A tryptophan on one strand of a cold-shock protein from a Deltaproteobacteria bacterium was the most distinctive residue of the site bound in this study's models. Around it lay several arginines, a tyrosine, an aspartate and accessible backbone groups. The binder was an antibody Fv, altered by a script, with each variant compared against the best design so far, called the reference. All structures and effects on binding were computed, and none was measured.

Target sequence: MNDVAPPVTAAADDPRSRFYQGTILRLYSGSRSGLVRTGSGRDVPFAMSDVRLLGTDRGFAALREGMQVGFDLGWTSRGRRVTTIRLFD

Starting Fv: VH: EVQLVESGGGLVRPGRSLRLSCTVSGFTFSNYAMSWVRQAPGKGLEWISFIKSKLRGGTKEYAASVKGRFTISRDDSKNIAYLQMNSLKTEDTAVYYCTRWKPETDPNADDEAMDVWGQGTTVTVSS VL: DIQMTQSPSSLSASVGDRVTITCRTSQDVNKDLAWYQQKPGKAPKLLIFDATKLHTGVPSRFSGSGSGTVFTLTISSLQPEDFAAYYCQQLYYPPLTFGQGTRLEIK

Folding the sequences together gives this model.
Amino acid sequence: MNDVAPPVTAAADDPRSRFYQGTILRLYSGSRSGLVRTGSGRDVPFAMSDVRLLGTDRGFAALREGMQVGFDLGWTSRGRRVTTIRLFD
Amino acid sequence: EVQLVESGGGLVRPGRSLRLSCTVSGFTFSNYAMSWVRQAPGKGLEWISFIKSKLRGGTKEYAASVKGRFTISRDDSKNIAYLQMNSLKTEDTAVYYCTRWKPETDPNADDEAMDVWGQGTTVTVSS
Amino acid sequence: DIQMTQSPSSLSASVGDRVTITCRTSQDVNKDLAWYQQKPGKAPKLLIFDATKLHTGVPSRFSGSGSGTVFTLTISSLQPEDFAAYYCQQLYYPPLTFGQGTRLEIK
């Protein structure tokens, strides 16, 4: 096995300091959406149509309720929502 | 001490250009989003532009009143934020404030607001 | 755009009074609302963020309440240094609009 990982850029380019930290509180599989509980205790919605998902190539299926994630917020047509989710495992 | 110092204001004729600078000190500039807010003489506050930290993608937003004419940018190596103002109109006459947002790197700093303001630089656009 | 209406537009009050300023938004902004104080000739200062949270160094006589479309700023016992203009701002959706301001004057 080649012990040279792919360029470290994929995993090592996203240090935890680049993201807010939160927990997947709820997932709604029918609409491919959910809620992130933030470090300040707010529950912020997301829809996969607005989200850049990082740290996986499996899409929405990689998310689990209770999962610790990195995230960013942004302004969408539906207001301020989660626009980036980063998985760290 | 945290400081934001605006410069580059002055008197200009309509249709001309001006570049404002916001020189920052006392904090790690690259970790912060920035905005420009203006206040016309005797009037209230108007938010006009926003730029995220480059760590968070460096995305920009503009008020409709300036979109297409003004460009926000940043040079993290120099600790300067810029506002390039093209095609100036008389209604652009205002004091222009540079503002810092709450830090984007603190895991509990998901609460947004402009927590530090400069003292402003005056732009007067008249014939 | 989300319209922001403050009431009253101005008021006169005495040192020691309790003062309440209201900000109404044209649509639900959740808790994405801040309050600022501006003294004549000076830059604004942040007072309240996330509708209710007191910014570091702001005296405890200031408080914020509300969510959705109606928000209040309260000064529980007015001090001489509190005579200023006050602005609310929504941070829910750009443009990140301010209220028109409330001028608080000494009686």
């Amino acid at each position: 096995m080649n012990d040279v990982a792919p360029p470290v850029t994929a995993a090592a380019d996203d240090p935890r300091s680049r993201f807010y930290q939160g927990t997947i509180l709820r997932l709604y599989s029918g609409s491919r959406s959910g809620l992130v509980r933030t470090g300040s205790g707010r529950d912020v919605p997301f829809a996969m149509s607005d989200v850049r998902l990082l740290g996986t190539d499996r899409g929405f299926a990689a998310l689990r309720e209770g999962m610790q994630v990195g995230f960013d917020l942004g302004w969408t047509s539906r207001g301020r929502r989660v626009t980036t989710i980063r998985l760290f495992d | 001490e945290v400081q934001l110092v605006e410069s580059g204001g002055g008197l200009v004729r309509p249709g001309r250009s001006l570049r404002l600078s916001c020189t920052v000190s006392g904090f790690t500039f690259s970790n912060y989003a920035m905005s420009w807010v203006r206040q016309a003489p005797g009037k209230g506050l108007e938010w006009i532009s926003f730029i995220k930290s480059k760590l968070r993608g460096g995305t920009k937003e503009y008020a409709a009143s300036v979109k297409g004419r003004f460009t926000i940018s940043r040079d993290d190596s120099k600790n300067i934020a810029y506002l390039q103002m093209n095609s100036l109109k008389t209604e652009d006459t205002a004091v222009y404030y540079c503002t810092r947002w709450k830090p984007e790197t603190d895991p509990n700093a998901d609460d947004e607001a402009m927590d530090v303001w400069g003292q402003g630089t005056t732009v007067t656009v008249s014939s | 755009d989300i319209q922001m209406t403050q009431s009253p537009s101005s008021l006169s009050a005495s040192v020691g009074d309790r003062v309440t300023i209201t900000c109404r938004t044209s649509q639900d902004v959740n808790k994405d609302l801040a309050w600022y104080q501006q003294k004549p000739g000076k830059a604004p200062k942040l007072l309240i963020f996330d509708a209710t949270k007191l910014h570091t160094g702001v005296p405890s006589r200031f408080s914020g309440s509300g969510s959705g479309t109606v928000f209040t700023l309260t000064i529980s016992s007015l001090q001489p240094e509190d005579f200023a203009a006050y602005y609310c701002q929504q941070l829910y959706y750009p443009p990140l609009t301010f209220g028109q301001g409330t001028r608080l004057e000494i009686k």

Numbering is sequential along each chain and follows no antibody scheme. Binder residues are marked VH or VL, and unmarked residues belong to the target.

In the starting model, target W75 was surrounded by VH F50, VH E61, VH W101, VL P94 and VL L96. VH R56 reached toward R18, F19, Y20 and D72. Acidic side chains met the target's other arginines, with VH E112 pairing with R80, and VL D32 and VL D50 with R42.

The first variant, VH L55F/VL Y93D, ranked lower than the starting design. VH L55 in CDR-H2 had rested against R18, and VL Y93 in CDR-L3 against T76. A bulkier ring at one contact or a charge at the other may have fitted poorly, but the complex could not be modelled reliably, and the two effects could not be separated.

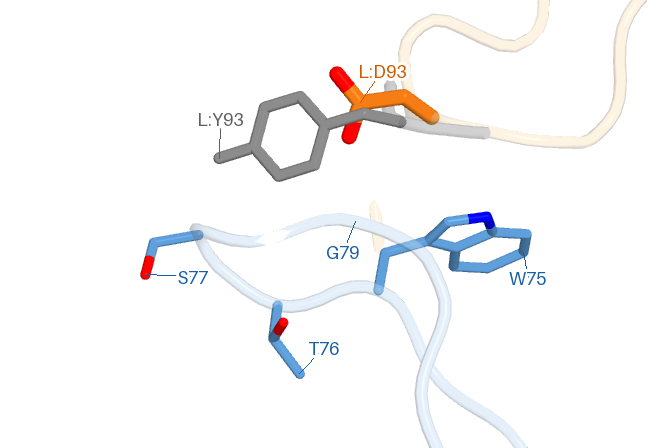
VL Y93D is shown near target W75, T76, S77 and G79, with the old side chain gray, the new one orange and the target residues blue. Throughout, dashed lines are the polar contacts of just the one model drawn; some don't hold up in repeat predictions, and the text doesn't count them.

With VH K52R/E112L, predicted binding was improved, and this variant became the reference. The arginine in CDR-H2 preserved the lysine's hydrogen bond to the backbone of L73. In CDR-H3, leucine gave up the salt bridge to R80 but still lay against that residue, whose methylene chain and flat guanidinium face can accept nonpolar neighbors. Elsewhere, VH W101 lost contact with W75. These contacts did not account for the gain, which belonged to the pair of replacements together.

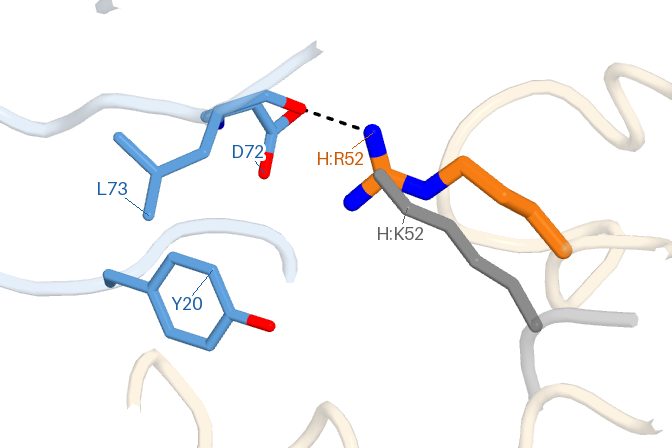
VH K52R is shown with target Y20, D72 and L73.

VH F50Y/R56S came out far behind in the prediction. VH F50 had lain against W75, while VH R56 had hydrogen-bonded to the R18 backbone, covered F19 and Y20, and formed a salt bridge with D72. No dependable structure emerged for the variant. Serine has neither the reach nor the charge for the arginine's roles, making it a plausible cause, although the tyrosine could also have contributed.

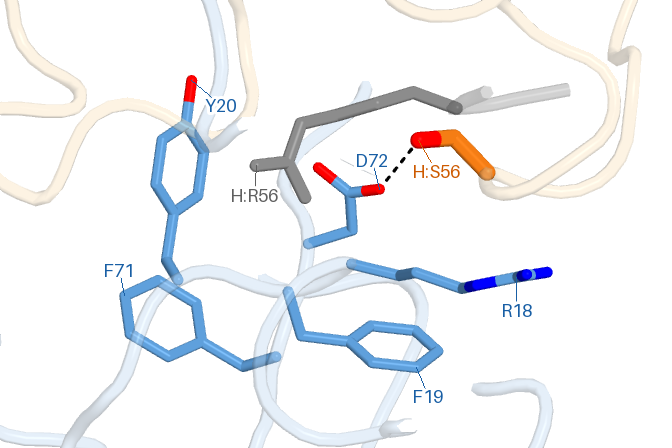
VH R56S is shown among target R18, F19, Y20, F71 and D72.

The CDR-H3 pair VH D110G/L112H was computed to be unfavorable. The aspartate had made hydrogen bonds to T38 and S40, and the leucine had leaned on R80. Glycine removes a side chain and loosens a loop, while histidine offers a more polar surface than leucine. Either could have mattered, but the variant's placement was too uncertain to tell.

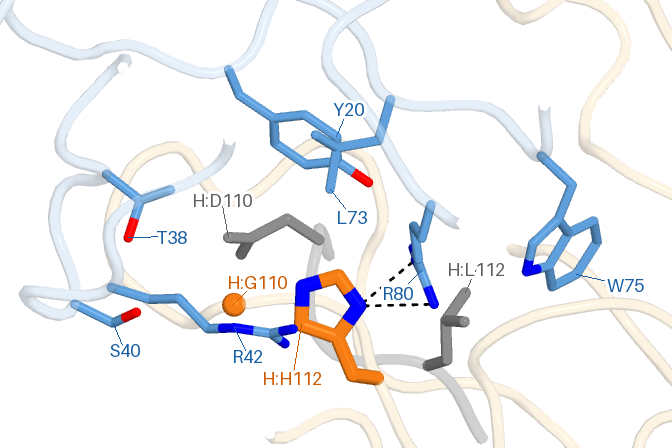
VH D110G/L112H is shown with target residues including T38, S40 and R80.

VH F50L/R56V ranked far lower than the reference. The pair removed both an aromatic neighbor of W75 and the arginine that spanned the R18 backbone and D72, and it gave no trustworthy model. Both variants lacking VH R56 had now suffered large losses, suggesting a need for its long, charged side chain, though each had also altered VH F50.

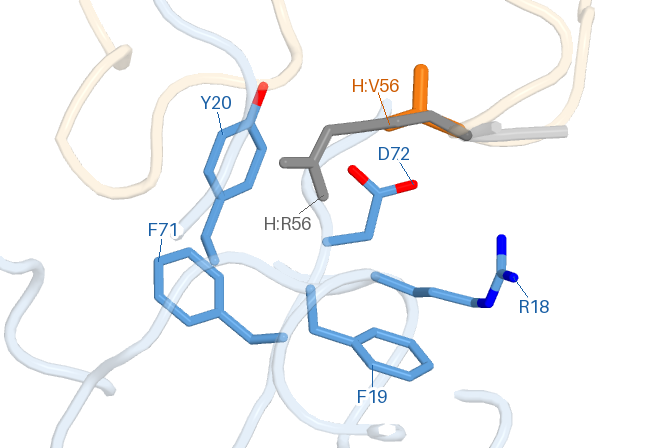
VH R56V is shown beside target R18, F19, Y20, F71 and D72.

The single replacement VL L91D reduced predicted binding. This CDR-L3 position kept its backbone hydrogen bond to W75 and even acquired a salt bridge to R80, so the contacts alone did not explain the loss. One possibility is that stripping water from a carboxylate, and giving up leucine's nonpolar bulk, cost more than the ion pair returned.

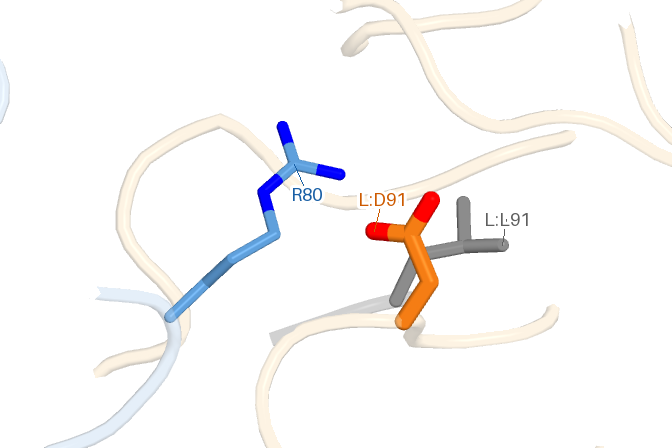
VL L91D is shown with target R80.

For VL D50E, predicted binding was greatly reduced. In the reference, this CDR-L2 aspartate had sat against R42 and formed a salt bridge with it, whereas the variant could not be placed on the target with confidence. Glutamate carries the same charge with an extra methylene, so the position probably depended on length and geometry as well as charge.

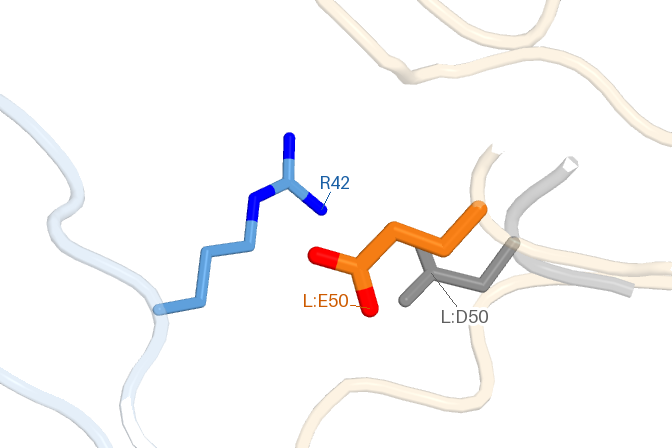
VL D50E is shown with target R42.

VH E104T/VL Y92W came out behind in the prediction. VH E104 had only grazed Y20, and threonine found no lasting partner. In a shifted complex, VL W92 retained the tyrosine's contacts with R78 and G79 and its main-chain pairing with R80. It lost the hydrogen bond to the R78 backbone, however, and the one from its own backbone to W75. The larger ring may have suited this target loop less well, although it was not tested alone.

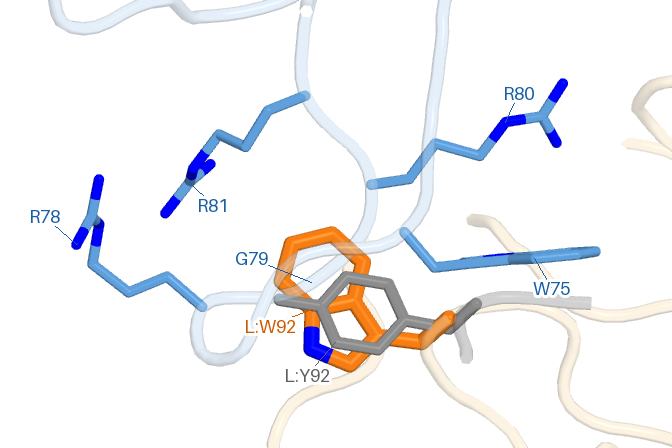
VL Y92W is shown beside target W75, R78, G79, R80 and R81.

VH T105W/L112K was computed to be strongly unfavorable. VH T105 had made no persistent contact with the target, and VH L112 had rested on R80. Lysine would bring a positive charge toward that arginine, and tryptophan would add considerable bulk to CDR-H3. Without a reliable model of the variant, both repulsion and crowding remained conjectures.

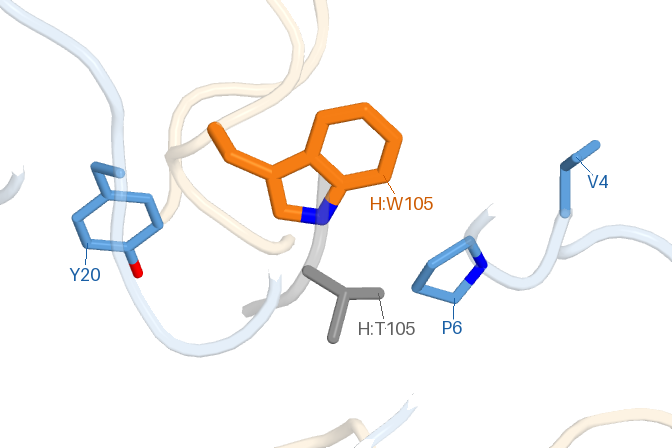
VH T105W is shown near target V4, P6 and Y20, with the variant superimposed on the earlier design's pose.

VL D32Y ranked higher and was carried forward as the reference. The CDR-L1 aspartate had formed a salt bridge with R42, whereas the tyrosine lay against R80. As the Fv resettled, VH R56 gained a hydrogen bond to Y20 and VH W101 returned to W75. Aromatic rings are good partners for arginine, offering a broad surface and possible cation–π attraction. That packing, together with the rearrangement, apparently outweighed the lost ion pair.

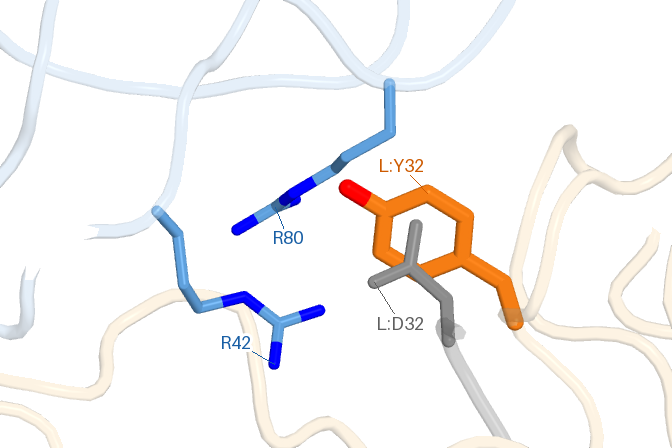
VL D32Y is shown with target R42 and R80.

Against this reference, VH L112F ranked lower. Phenylalanine kept the contact with R80 and also reached W75, but the binder moved. VH L55 met R18 and the VL Y92 backbone bonded to W75, while VH R56 lost its hydrogen bond to Y20 and VH W101 left W75. The larger side chain seems to have won its extra contact at the expense of a better arrangement nearby.

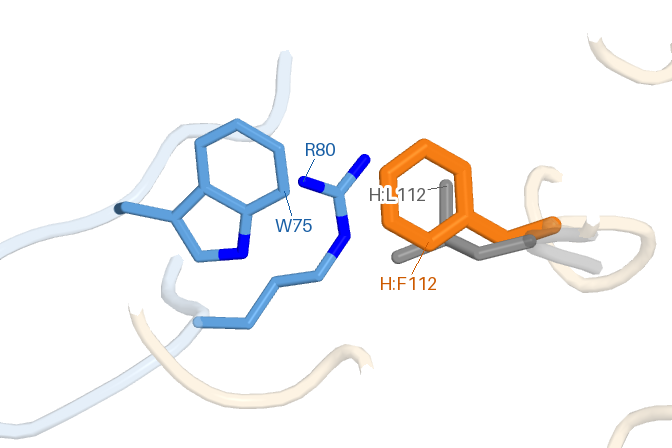
VH L112F is shown with target W75 and R80, with the old binder superimposed on the new pose.

VH W101L left predicted binding greatly reduced. The CDR-H3 tryptophan had pressed against W75, but leucine maintained no contact with the target. The complex shifted, separating VH E61 from W75 and breaking the hydrogen bond between VH R56 and Y20. Since an earlier reference had managed without the direct contact between the tryptophans, the large ring probably also helped to shape the surrounding site.

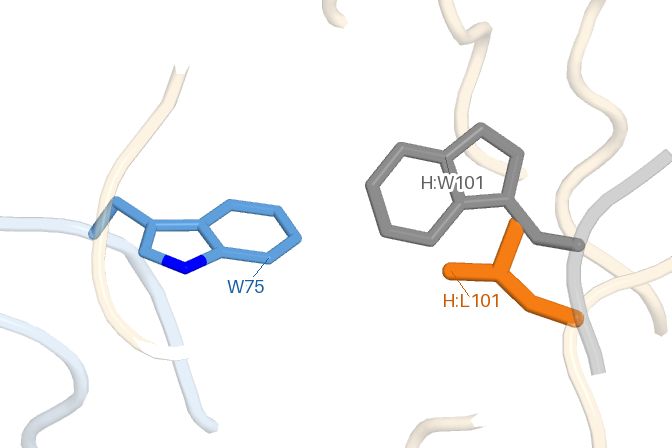
VH W101L is shown with target W75.

VL P94L came out ahead in the prediction and became the reference. Both proline and leucine touched W75 from CDR-L3, but the longer, more flexible leucine may have fitted the indole better. Distant contacts changed too. VH T28 formed hydrogen bonds with D3 near the target's N terminus, and VH E104 formed one with Y20. Meanwhile, hydrogen bonds were lost from VH R52 to L73, from VH R56 to Y20 and from VL Y92 to R78. The gain thus came from this replacement, but not necessarily from local packing alone.

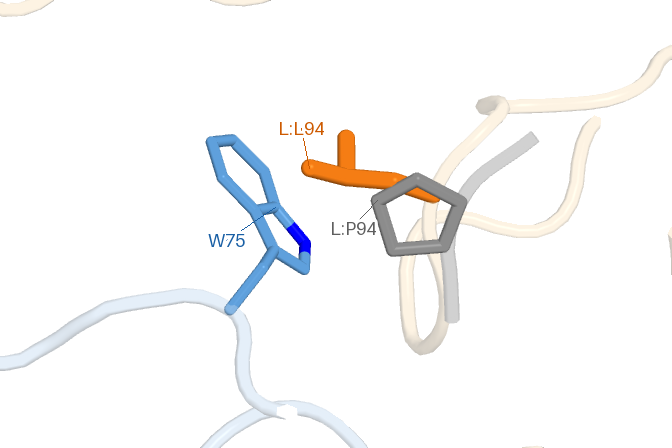
VL P94L is shown with target W75.

Nearby in the same loop, VL L96P ranked far lower. Leucine had been part of the wall around W75, and proline no longer held that contact. In the displaced complex, VH R52 regained the L73 backbone and VH R56 touched F19, but VH V2 and VH T28 parted from M1 and D3. Proline's short reach and constrained backbone probably opened the enclosure around the tryptophan.

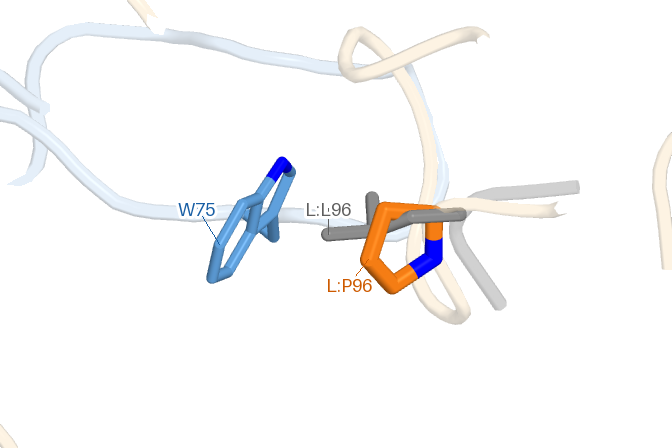
VL L96P is shown with target W75.

With VH A109V, predicted binding was essentially unchanged, and the reference was retained. Alanine had touched Y20, while valine extended to T38, F71 and L73 as well and made a backbone hydrogen bond to R42. The contacts with M1 and D3 disappeared, however. Fuller packing at this CDR-H3 position may simply have been offset by losses elsewhere.

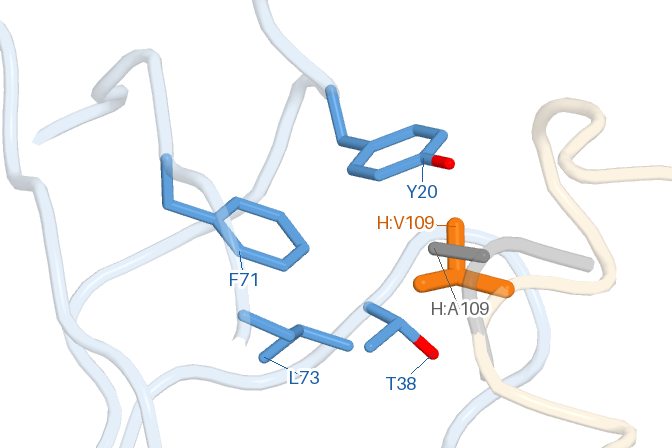
VH A109V is shown among target Y20, T38, F71 and L73.

VH N108S/D111K ranked about level with the reference and was not kept. Serine lost the asparagine's marginal contact with S40. Lysine hydrogen-bonded to S40 but put a positive charge near R42, where the aspartate had made a salt bridge. The binder shifted and released M1 and D3, and VH D110 took over the pairing with R42. That neighboring acid may explain why the charge reversal was tolerated.

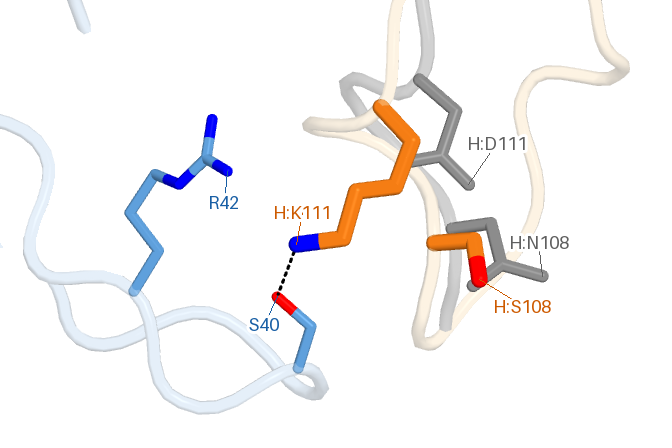
VH N108S/D111K is shown with target S40 and R42.

VH F50Y/VL Y93F was computed to be roughly neutral, so the reference stood. VH Y50 lay against W75 and VL F93 against R78 and G79, just as their predecessors had, although the M1 and D3 contacts were again absent. The rings appeared to matter more than the hydroxyl groups. Tolerance of VH F50Y here also pointed toward VH R56S as the cause of the earlier large loss, with the caveat that the reference had since changed.

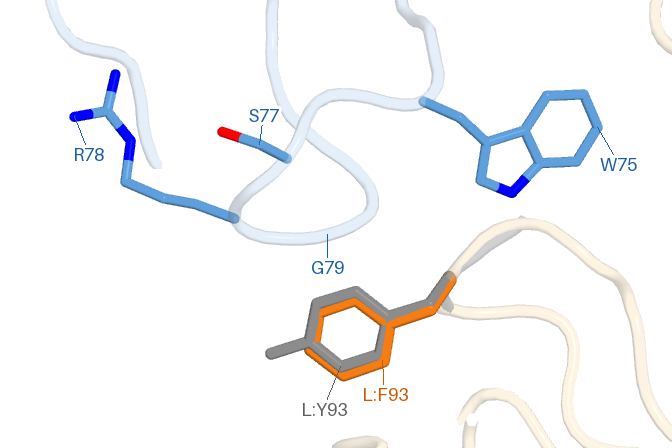
VL Y93F is shown beside target W75, S77, R78 and G79.

VH D110L came out behind in the prediction. In the reference, the aspartate had touched R42 and L73, bonded to R42 through its backbone, and formed a salt bridge with R80. Leucine offered only packing against Y20 and L73. The Fv moved, recovering CDR-H2 contacts with R18, F19 and L73 while losing M1 and D3. Nonpolar surface was apparently a poor substitute for an acid lying between two arginines.

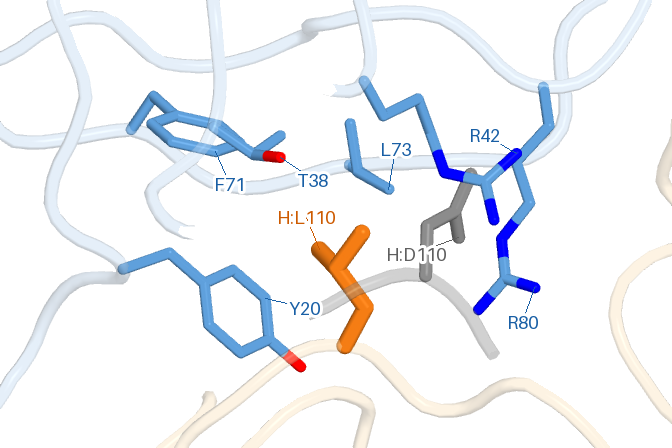
VH D110L is shown among target Y20, T38, R42, F71, L73 and R80.

The best design overall was therefore the reference established by VL P94L. It carried VH K52R/E112L and VL D32Y/P94L, ranked far higher than the starting Fv, and had a confidently predicted interface.

Final Fv: VH: EVQLVESGGGLVRPGRSLRLSCTVSGFTFSNYAMSWVRQAPGKGLEWISFIRSKLRGGTKEYAASVKGRFTISRDDSKNIAYLQMNSLKTEDTAVYYCTRWKPETDPNADDLAMDVWGQGTTVTVSS VL: DIQMTQSPSSLSASVGDRVTITCRTSQDVNKYLAWYQQKPGKAPKLLIFDATKLHTGVPSRFSGSGSGTVFTLTISSLQPEDFAAYYCQQLYYLPLTFGQGTRLEIK

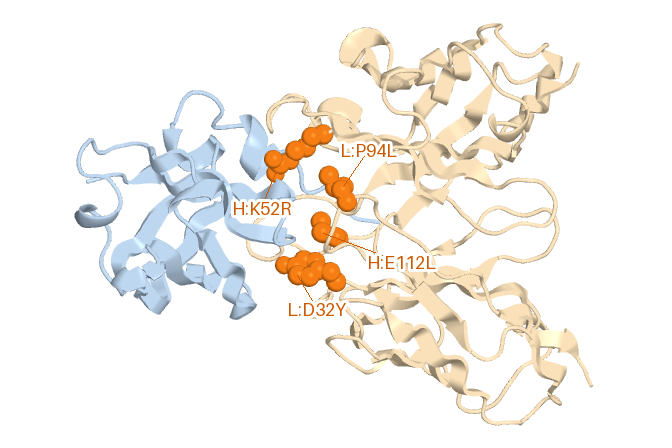
The whole final complex is shown with the target pale blue, the binder pale orange and the side chains that differ from the start as orange spheres.

The predictions favored, above all, a well-fitted nonpolar enclosure for target W75. It consisted of tryptophan at VH 101, leucines at VL 94 and VL 96, and phenylalanine or tyrosine at VH 50. Beside R80 they favored tyrosine at VL 32 and, on less direct evidence, leucine at VH 112. Aromatic residues at VL 92 and VL 93 followed the target loop at R78 and G79, with tyrosine the preferred choice at VL 92 and either tyrosine or phenylalanine tolerated at VL 93.

Charge was favored in particular places: a short aspartate at VL 50 for R42, another at VH 110 between R42 and R80, and probably arginine at VH 56 for the R18 backbone and Y20. VH R52 paired with D72 in the final model, though its contribution was never isolated. VH 108, VH 109 and VH 111 were more permissive, and the contacts with M1 and D3 could be lost without a net predicted penalty.

The models argued against shrinking the side chains at VH 101 or VL 96, enlarging VH 112 to phenylalanine, lengthening the acid at VL 50, removing the acid at VH 110, or introducing one at VL 91. On this arginine-rich surface, an additional salt bridge or a broader contact did not by itself improve predicted binding.